A phenylalanine on one helix of the target lay at the centre of this site, ringed by nonpolar neighbours and, further out, by charged residues. The target was a DUF2493 domain-containing protein from a Dependentiae bacterium, and the binder was a 117-residue nanobody, numbered sequentially along its chain. All structures and binding outcomes described here came from computation, and none was measured.

Target sequence: MDKIIVAGGRDFDDYFMVCLTLERRFAINDEIVSGGAKGADALGERYAHEQATNFRRFPADWDRYGKGAGWRRNKEMAEYADVLIAFWDGKSTGTRSMIHLALKHGLEVHVYRYGPKT

Starting nanobody: QVQLVESGGGLVQAGDSLRLSCAASGRTDSIDSLGWFRQAPGKERERVASINVDDGSTDYADSVKGRFTISRDNAKRTLYLQMNTLKPEDTAVYYCAALARRARLYWGQGTQVTVSS

Predicted starting complex, target first:
């Protein structure tokens, strides 16, 4: 059983790519891990819901940590999970930070680059 | 329950155009999105273009923007990929794919496109 973070840009809306990447990696009894943000996070949760599978959400504690809450939540996810699947536009600093944290904590990391929508 | 059959591949010269077709049959009412993927030898399969069934929105890989156009004919249950200004680096097996409800993916058998200089 692996714990798989799905993360990435808040503007990422390609559910087809989410399903493609998870079909290759997601196994029965695996768990989706989400930061609860819009975009890639929400699509990962949608996948878990449609597959009737386990998921766990790590909400940011804005009351306690203020503007650092997102980074701390991402660090908690990296400490908990085994795999990161990230959808990154090559520019988002939040997604870059999640990738860095995952690599630092020894996660299996898959990064899928996407371009701007027209 | 969904079957996809590609056609229209072949050998062409750089700069030529080619149109791929994908006939869909079976329980096609469950399809949320359709797409074209390609795979060159020794490379991973990559998305070329996709279209959302409900709102018709499209998405393209950067490498094909402005040259390729995805479209569909609902009455014929057919997906198309118009490929203009073909380059040798477009050489690959092209696959039609359908994303159905419950995140199910269906694939065609593929059609070879070879672009010579």
């Amino acid at each position: 059983m692996d714990k798989i973070i799905v993360a990435g840009g808040r503007d990422f809306d390609d559910y087809f790519m989410v399903c493609l990447t998870l079909e290759r990696r997601f196994a029965i009894n695996d768990e989706i891990v989400s930061g609860g943000a819009k975009g890639a996070d929400a699509l990962g949760e949608r996948y878990a819901h449609e597959q009737a599978t386990n998921f766990r959400r790590f909400p940011a504690d804005w009351d306690r940590y203020g503007k650092g809450a997102g980074w701390r939540r991402n660090k908690e996810m990296a400490e908990y999970a085994d795999v990161l699947i990230a959808f990154w536009d090559g520019k988002s600093t939040g997604t870059r930070s999640m990738i860095h944290l995952a690599l630092k904590h020894g996660l299996e990391v898959h990064v899928y680059r996407y371009g701007p929508k027209t | 329950q969904v079957q996809l059959v590609e056609s229209g591949g072949g050998l062409v010269q750089a700069g030529d155009s080619l149109r791929l077709s994908c006939a869909a049959s079976g329980r096609t009412d469950s399809i949320d999105s359709l797409g074209w993927f390609r795979q060159a030898p020794g490379k991973e399969r990559e998305r070329v273009a996709s279209i959302n069934v409900d709102d018709g929105s499209t998405d393209y890989a950067d490498s094909v923007k402005g040259r390729f156009t995805i479209s569909r004919d609902n009455a014929k249950r057919t997906l198309y990929l118009q490929m203009n200004t073909l380059k040798p680096e477009d050489t690959a097996v092209y696959y039609c794919a359908a994303l159905a409800r419950r995140a199910r993916l269906y694939w065609g058998q593929g059609t070879q496109v070879t672009v010579s200089s």

In the starting model, the binder's Ser33, Phe37, Ser50, Ala97, Leu99 and Leu105 surrounded that phenylalanine, the target's Phe16. The binder's Arg47 and Asp59 formed salt bridges with the target's Asp14 and Lys117, respectively. Every mutation below was made in the binder, on the best design so far.

The first step changed aspartate 32 to valine in CDR1 and leucine 105 to tyrosine in CDR3. The modelled interaction got much weaker, and no reliable pose emerged. Asp32 had only grazed the target's Arg46, whereas Leu105 had rested on Phe16, Leu20 and Glu23. A bulky ring may have crowded that surface, but the two effects could not be separated.

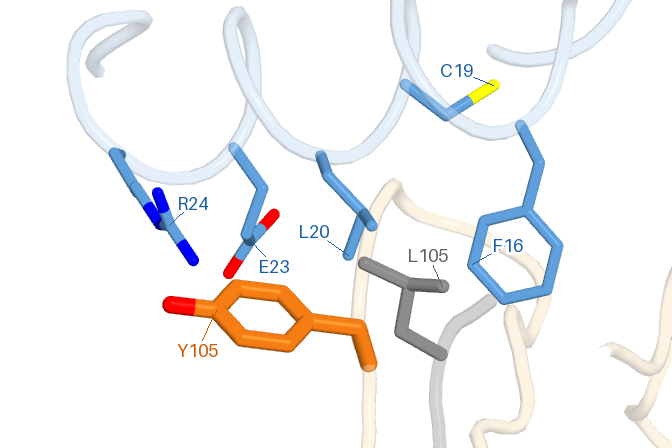
Leucine 105 to tyrosine, with the old side chain gray, the new one orange, and the target's Phe16, Cys19, Leu20, Glu23 and Arg24 blue. Here and below, any dashes link polar atoms that lie close in one sampled model; only those that persist from model to model count as bonds in the text.

Mutating alanine 98 to serine in CDR3 gave a poorer predicted binder, with an uncertain pose. Ala98 had hardly reached the target's Phe16, so contacts offered little explanation. Perhaps a hydroxyl disturbed the base of the loop.

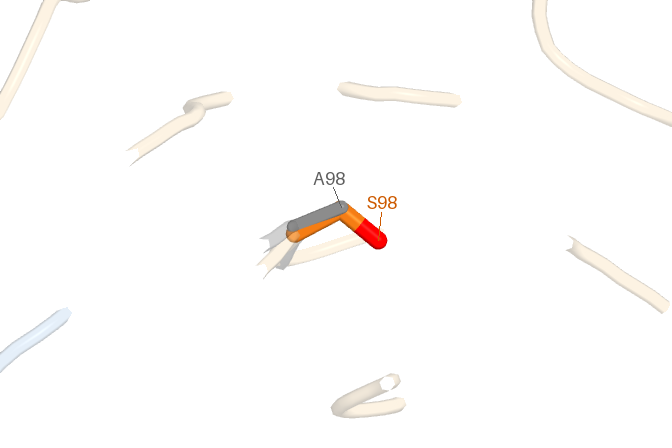
Alanine 98 to serine, with no target residue near enough to be drawn.

Alanine 97 to glycine and leucine 99 to isoleucine, both in CDR3, together came out far behind in the prediction. The model could not place this variant reliably. Ala97 had touched the target's Phe16, and Leu99 had lain against Tyr15, Phe16 and Cys19. Either the lost methyl group or the shifted branch point could have loosened this packing.

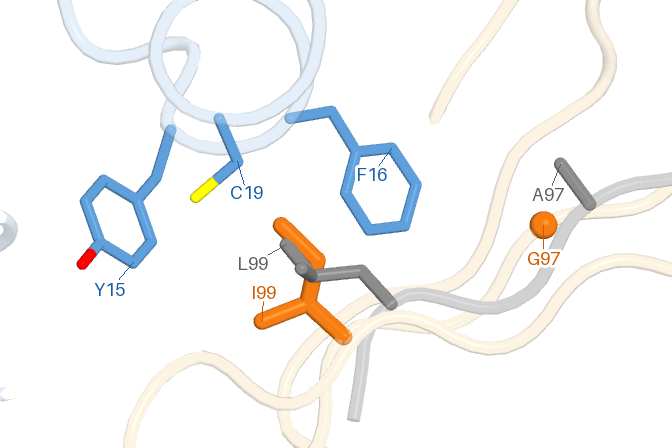
Leucine 99 to isoleucine and alanine 97 to glycine, beside the target's Tyr15, Phe16 and Cys19.

With leucine 99 to valine alone, predicted binding was sharply reduced and the pose was again unresolved. Valine is nonpolar too, but shorter and branched nearer the backbone, so it probably could not fill the space beside the target's Tyr15, Phe16 and Cys19.

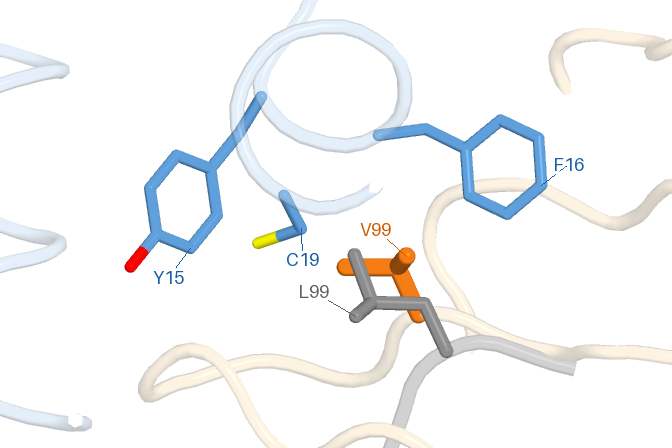
Leucine 99 to valine, near the target's Tyr15, Phe16 and Cys19.

The next step paired leucine 34 to phenylalanine in CDR1 with alanine 98 to methionine. Predicted binding was essentially unchanged, and neither was kept. Residue 34 still only brushed the target's Phe16, and Met98 made no consistent contact. Both positions seemed to accept larger nonpolar groups without benefit.

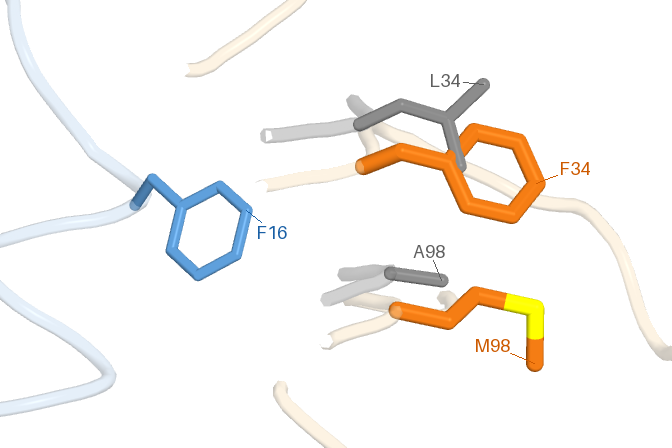
Leucine 34 to phenylalanine and alanine 98 to methionine, with the target's Phe16.

Leucine 99 to tryptophan underperformed badly in silico, leaving no dependable pose. The broad, rigid indole was presumably a poor match for the place leucine had occupied against the target's Tyr15, Phe16 and Cys19.

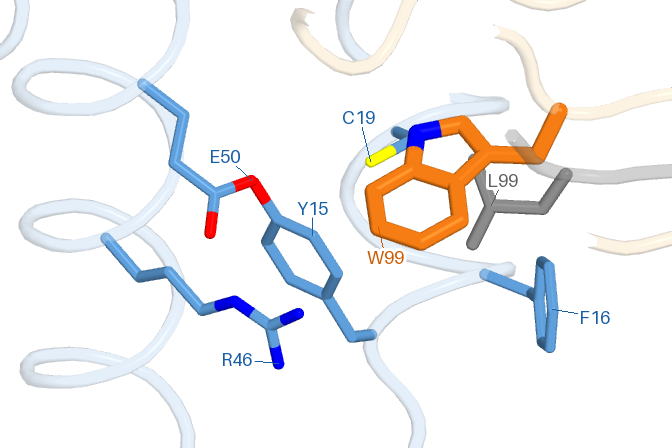
Leucine 99 to tryptophan, with the target's Tyr15, Phe16, Cys19, Arg46 and Glu50.

When aspartate 32 to glutamine was combined with arginine 102 to leucine in CDR3, the modelled interaction got stronger, and this became the best design so far. The longer Gln32 hydrogen-bonded to the target's Arg46, which aspartate had merely skimmed. Arg102 had made slight contact with Glu50 and Gln51, whereas Leu102 formed a backbone hydrogen bond to Gln51. The binder's Trp107 also gained a hydrogen bond to Glu23, and its Leu105 exchanged Leu20 for Cys19. The interface had apparently resettled, though neither mutation could be credited alone.

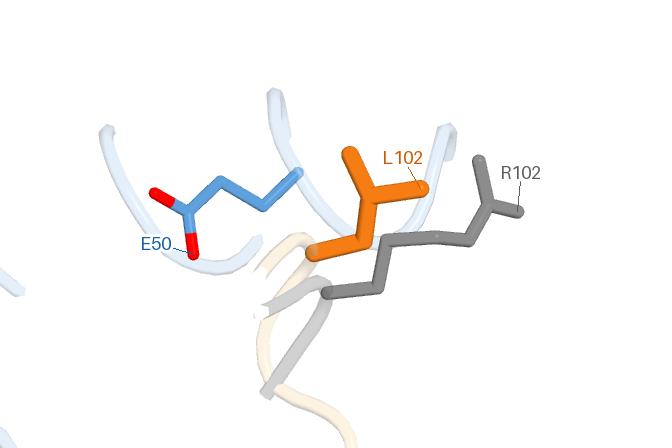
Arginine 102 to leucine, next to the target's Glu50.

Leucine 99 to phenylalanine made a far poorer predicted binder, which the model failed to position with confidence. With smaller and larger nonpolar residues both falling short, the patch at the target's Tyr15, Phe16 and Cys19 appeared to select for shape as well as hydrophobicity.

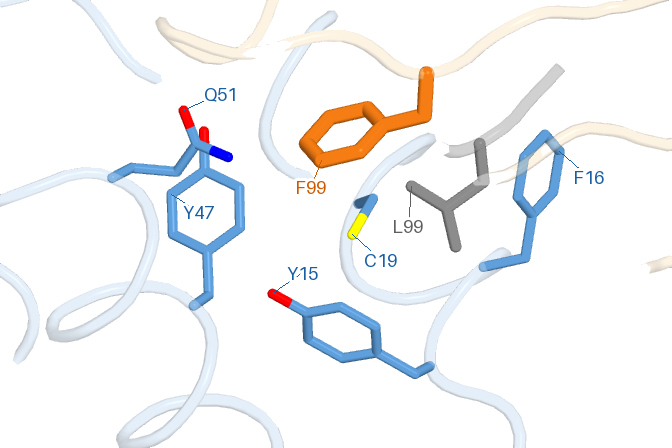
Leucine 99 to phenylalanine, among the target's Tyr15, Phe16, Cys19, Tyr47 and Gln51.

Glycine 35 to glutamate in CDR1 left the prediction about level and was not retained. Glu35 lay against the target's Phe16, which glycine had scarcely met, while the binder's Trp107 gained contact with that ring and Leu105 regained Leu20. However, the binder's Ser33 and Ser50 lost Phe16, and its Glu44 lost a salt bridge to Arg24. Gains and losses may have cancelled.

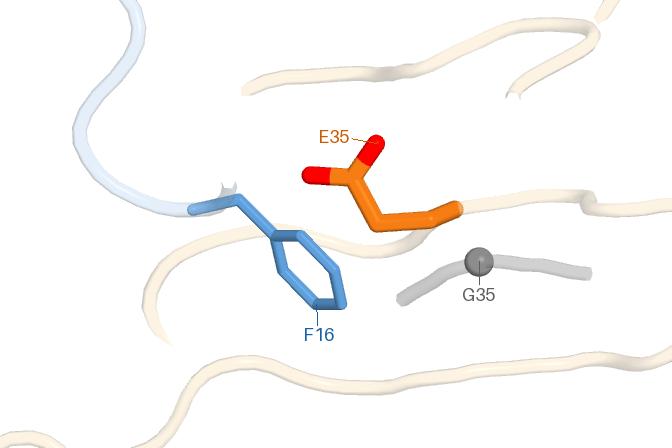
Glycine 35 to glutamate, beside the target's Phe16.

Leucine 34 to methionine came out ahead in the prediction and was carried forward. The contacts did not explain why. Met34 stayed at the fringe of the target's Phe16, and the links from the binder's Gln32 to Arg46 and Glu44 to Arg24 disappeared. Better packing within the nanobody was one possibility.

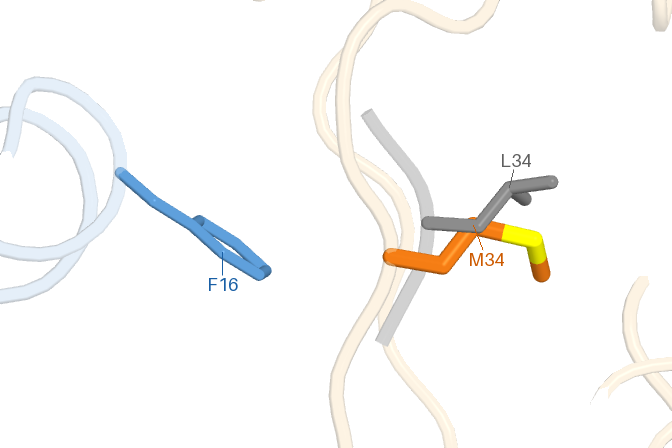
Leucine 34 to methionine, with the target's Phe16.

Serine 33 to aspartate in CDR1 made no appreciable difference to predicted binding, so serine stayed. Both residues leaned on the target's Phe16, suggesting that this edge of the ring tolerated a small polar neighbour, charged or not.

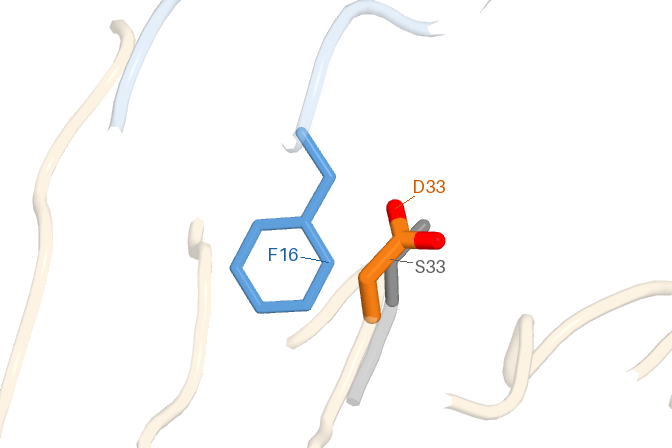
Serine 33 to aspartate, next to the target's Phe16.

After leucine 99 to aspartate and arginine 104 to glutamine, both in CDR3, the modelled interaction was far weaker and lacked a trustworthy pose. Arg104 had been only marginally in touch with the target's Gln51. The likelier cause, though not isolated, was a carboxylate replacing leucine against Tyr15, Phe16 and Cys19, where shedding its water would be costly.

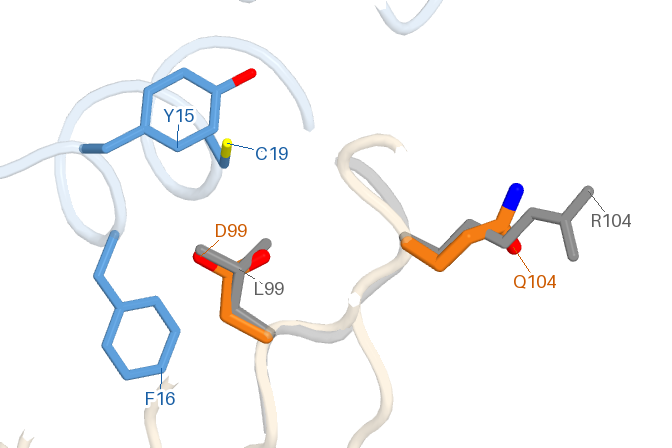
Leucine 99 to aspartate and arginine 104 to glutamine, laid onto the earlier design's pose by the target's Tyr15, Phe16 and Cys19.

Serine 50 to alanine in CDR2, together with arginine 104 to lysine, underperformed in silico. Ala50 kept serine's contact with the target's Phe16, but Lys104 lost arginine's faint contact with Gln51, and the binder's Arg47 no longer lay against Met17. These small losses may have added up, and it was unclear which mutation mattered.

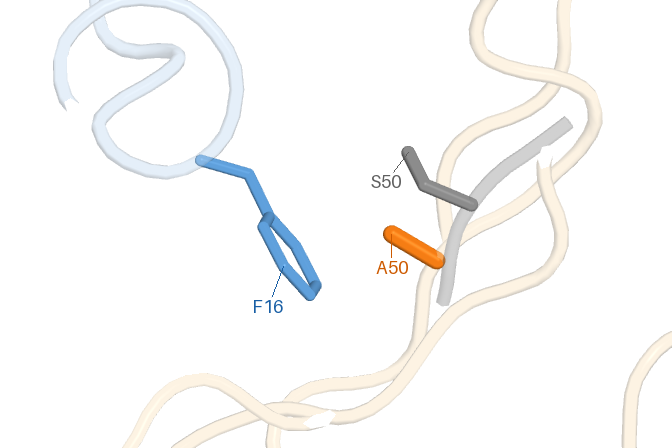
Serine 50 to alanine, beside the target's Phe16.

Predicted binding was improved by asparagine 52 to arginine in CDR2, which joined the best design so far. Asparagine had had no lasting contact with the target. The long, positive arginine reached Asp13 in a target loop, forming a salt bridge and a hydrogen bond to its backbone, which plausibly explained the gain. The bond from the binder's Gln32 to Arg46 returned, while a backbone hydrogen bond from its Ala103 to Gln51 was lost.

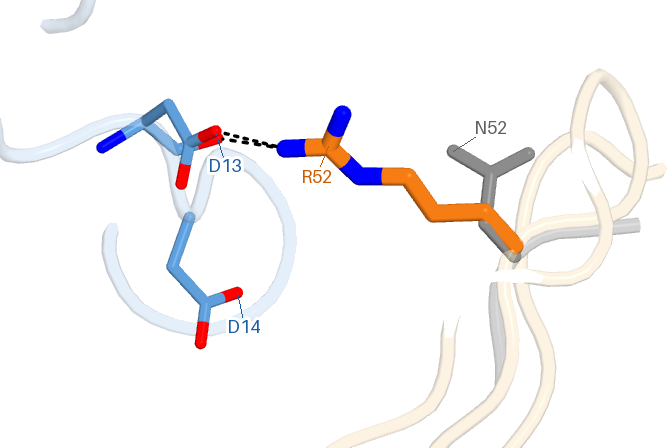
Asparagine 52 to arginine, with the target's Asp13 and Asp14.

A step joining glycine 35 to tryptophan with leucine 99 to valine came out well behind in the prediction, without a settled pose. Valine alone had already had that effect on an earlier design. Tryptophan might have crowded the target's Phe16, but all that could be said was that it did not compensate.

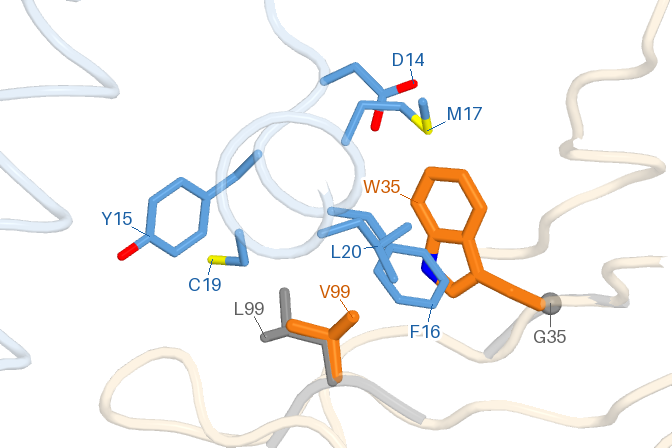
Leucine 99 to valine and glycine 35 to tryptophan, laid onto the earlier design's pose near the target's Tyr15, Phe16, Cys19 and Leu20.

Aspartate 54 to serine and serine 57 to lysine, both in CDR2, yielded a better predicted binder and were kept. Neither original residue had engaged the target consistently, nor did Ser54. Lys57 formed a salt bridge with the target's Asp13, and the binder's Asp62 gained one with Lys117. Adding a positive charge and removing a negative one could both have suited this acidic loop.

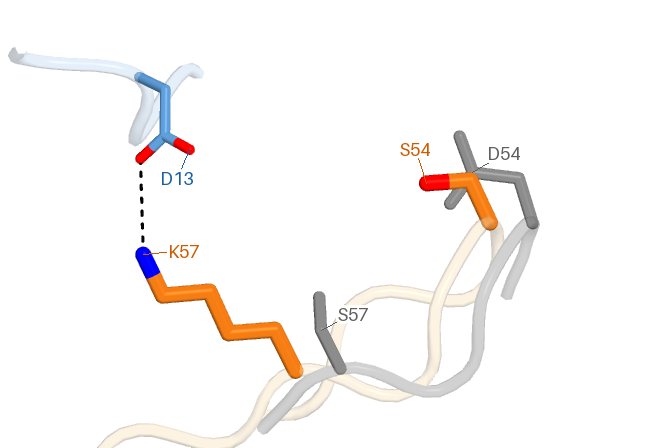
Serine 57 to lysine and aspartate 54 to serine, near the target's Asp13.

That variant was the best overall, far outperforming the start in silico with a confidently modelled interface. It carried the new residues Gln32, Met34, Arg52, Ser54, Lys57 and Leu102.

Final nanobody: QVQLVESGGGLVQAGDSLRLSCAASGRTDSIQSMGWFRQAPGKERERVASIRVSDGKTDYADSVKGRFTISRDNAKRTLYLQMNTLKPEDTAVYYCAALARLARLYWGQGTQVTVSS

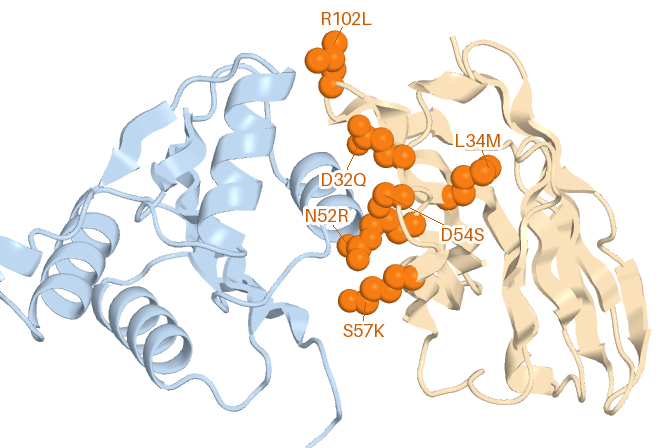
The final complex, with the target pale blue, the binder pale orange and the side chains that differ from the start as orange spheres.

The predictions favoured a closely fitted nonpolar core, with the binder's Leu99 against the target's Tyr15, Phe16 and Cys19, and Phe37, Leu105 and Trp107 covering the patch around Phe16 and Leu20. Small residues at binder positions 33 and 50 bordered the ring, and methionine was preferred at 34 for reasons the contacts did not reveal.

At the rim, the predictions favoured complementary polar groups: the binder's Arg52 and Lys57 for the target's Asp13, Arg47 for Asp14, Asp62 for Lys117, and Gln32 for Arg46. The binder's Leu102 and Ala103 added packing and backbone hydrogen bonds around Glu50 and Gln51. The clearest thing to avoid was replacing Leu99, since every variant that did so fell far behind in the prediction. Serine at 98 was also disfavoured, and tyrosine at 105 remained suspect, although it was never tried alone.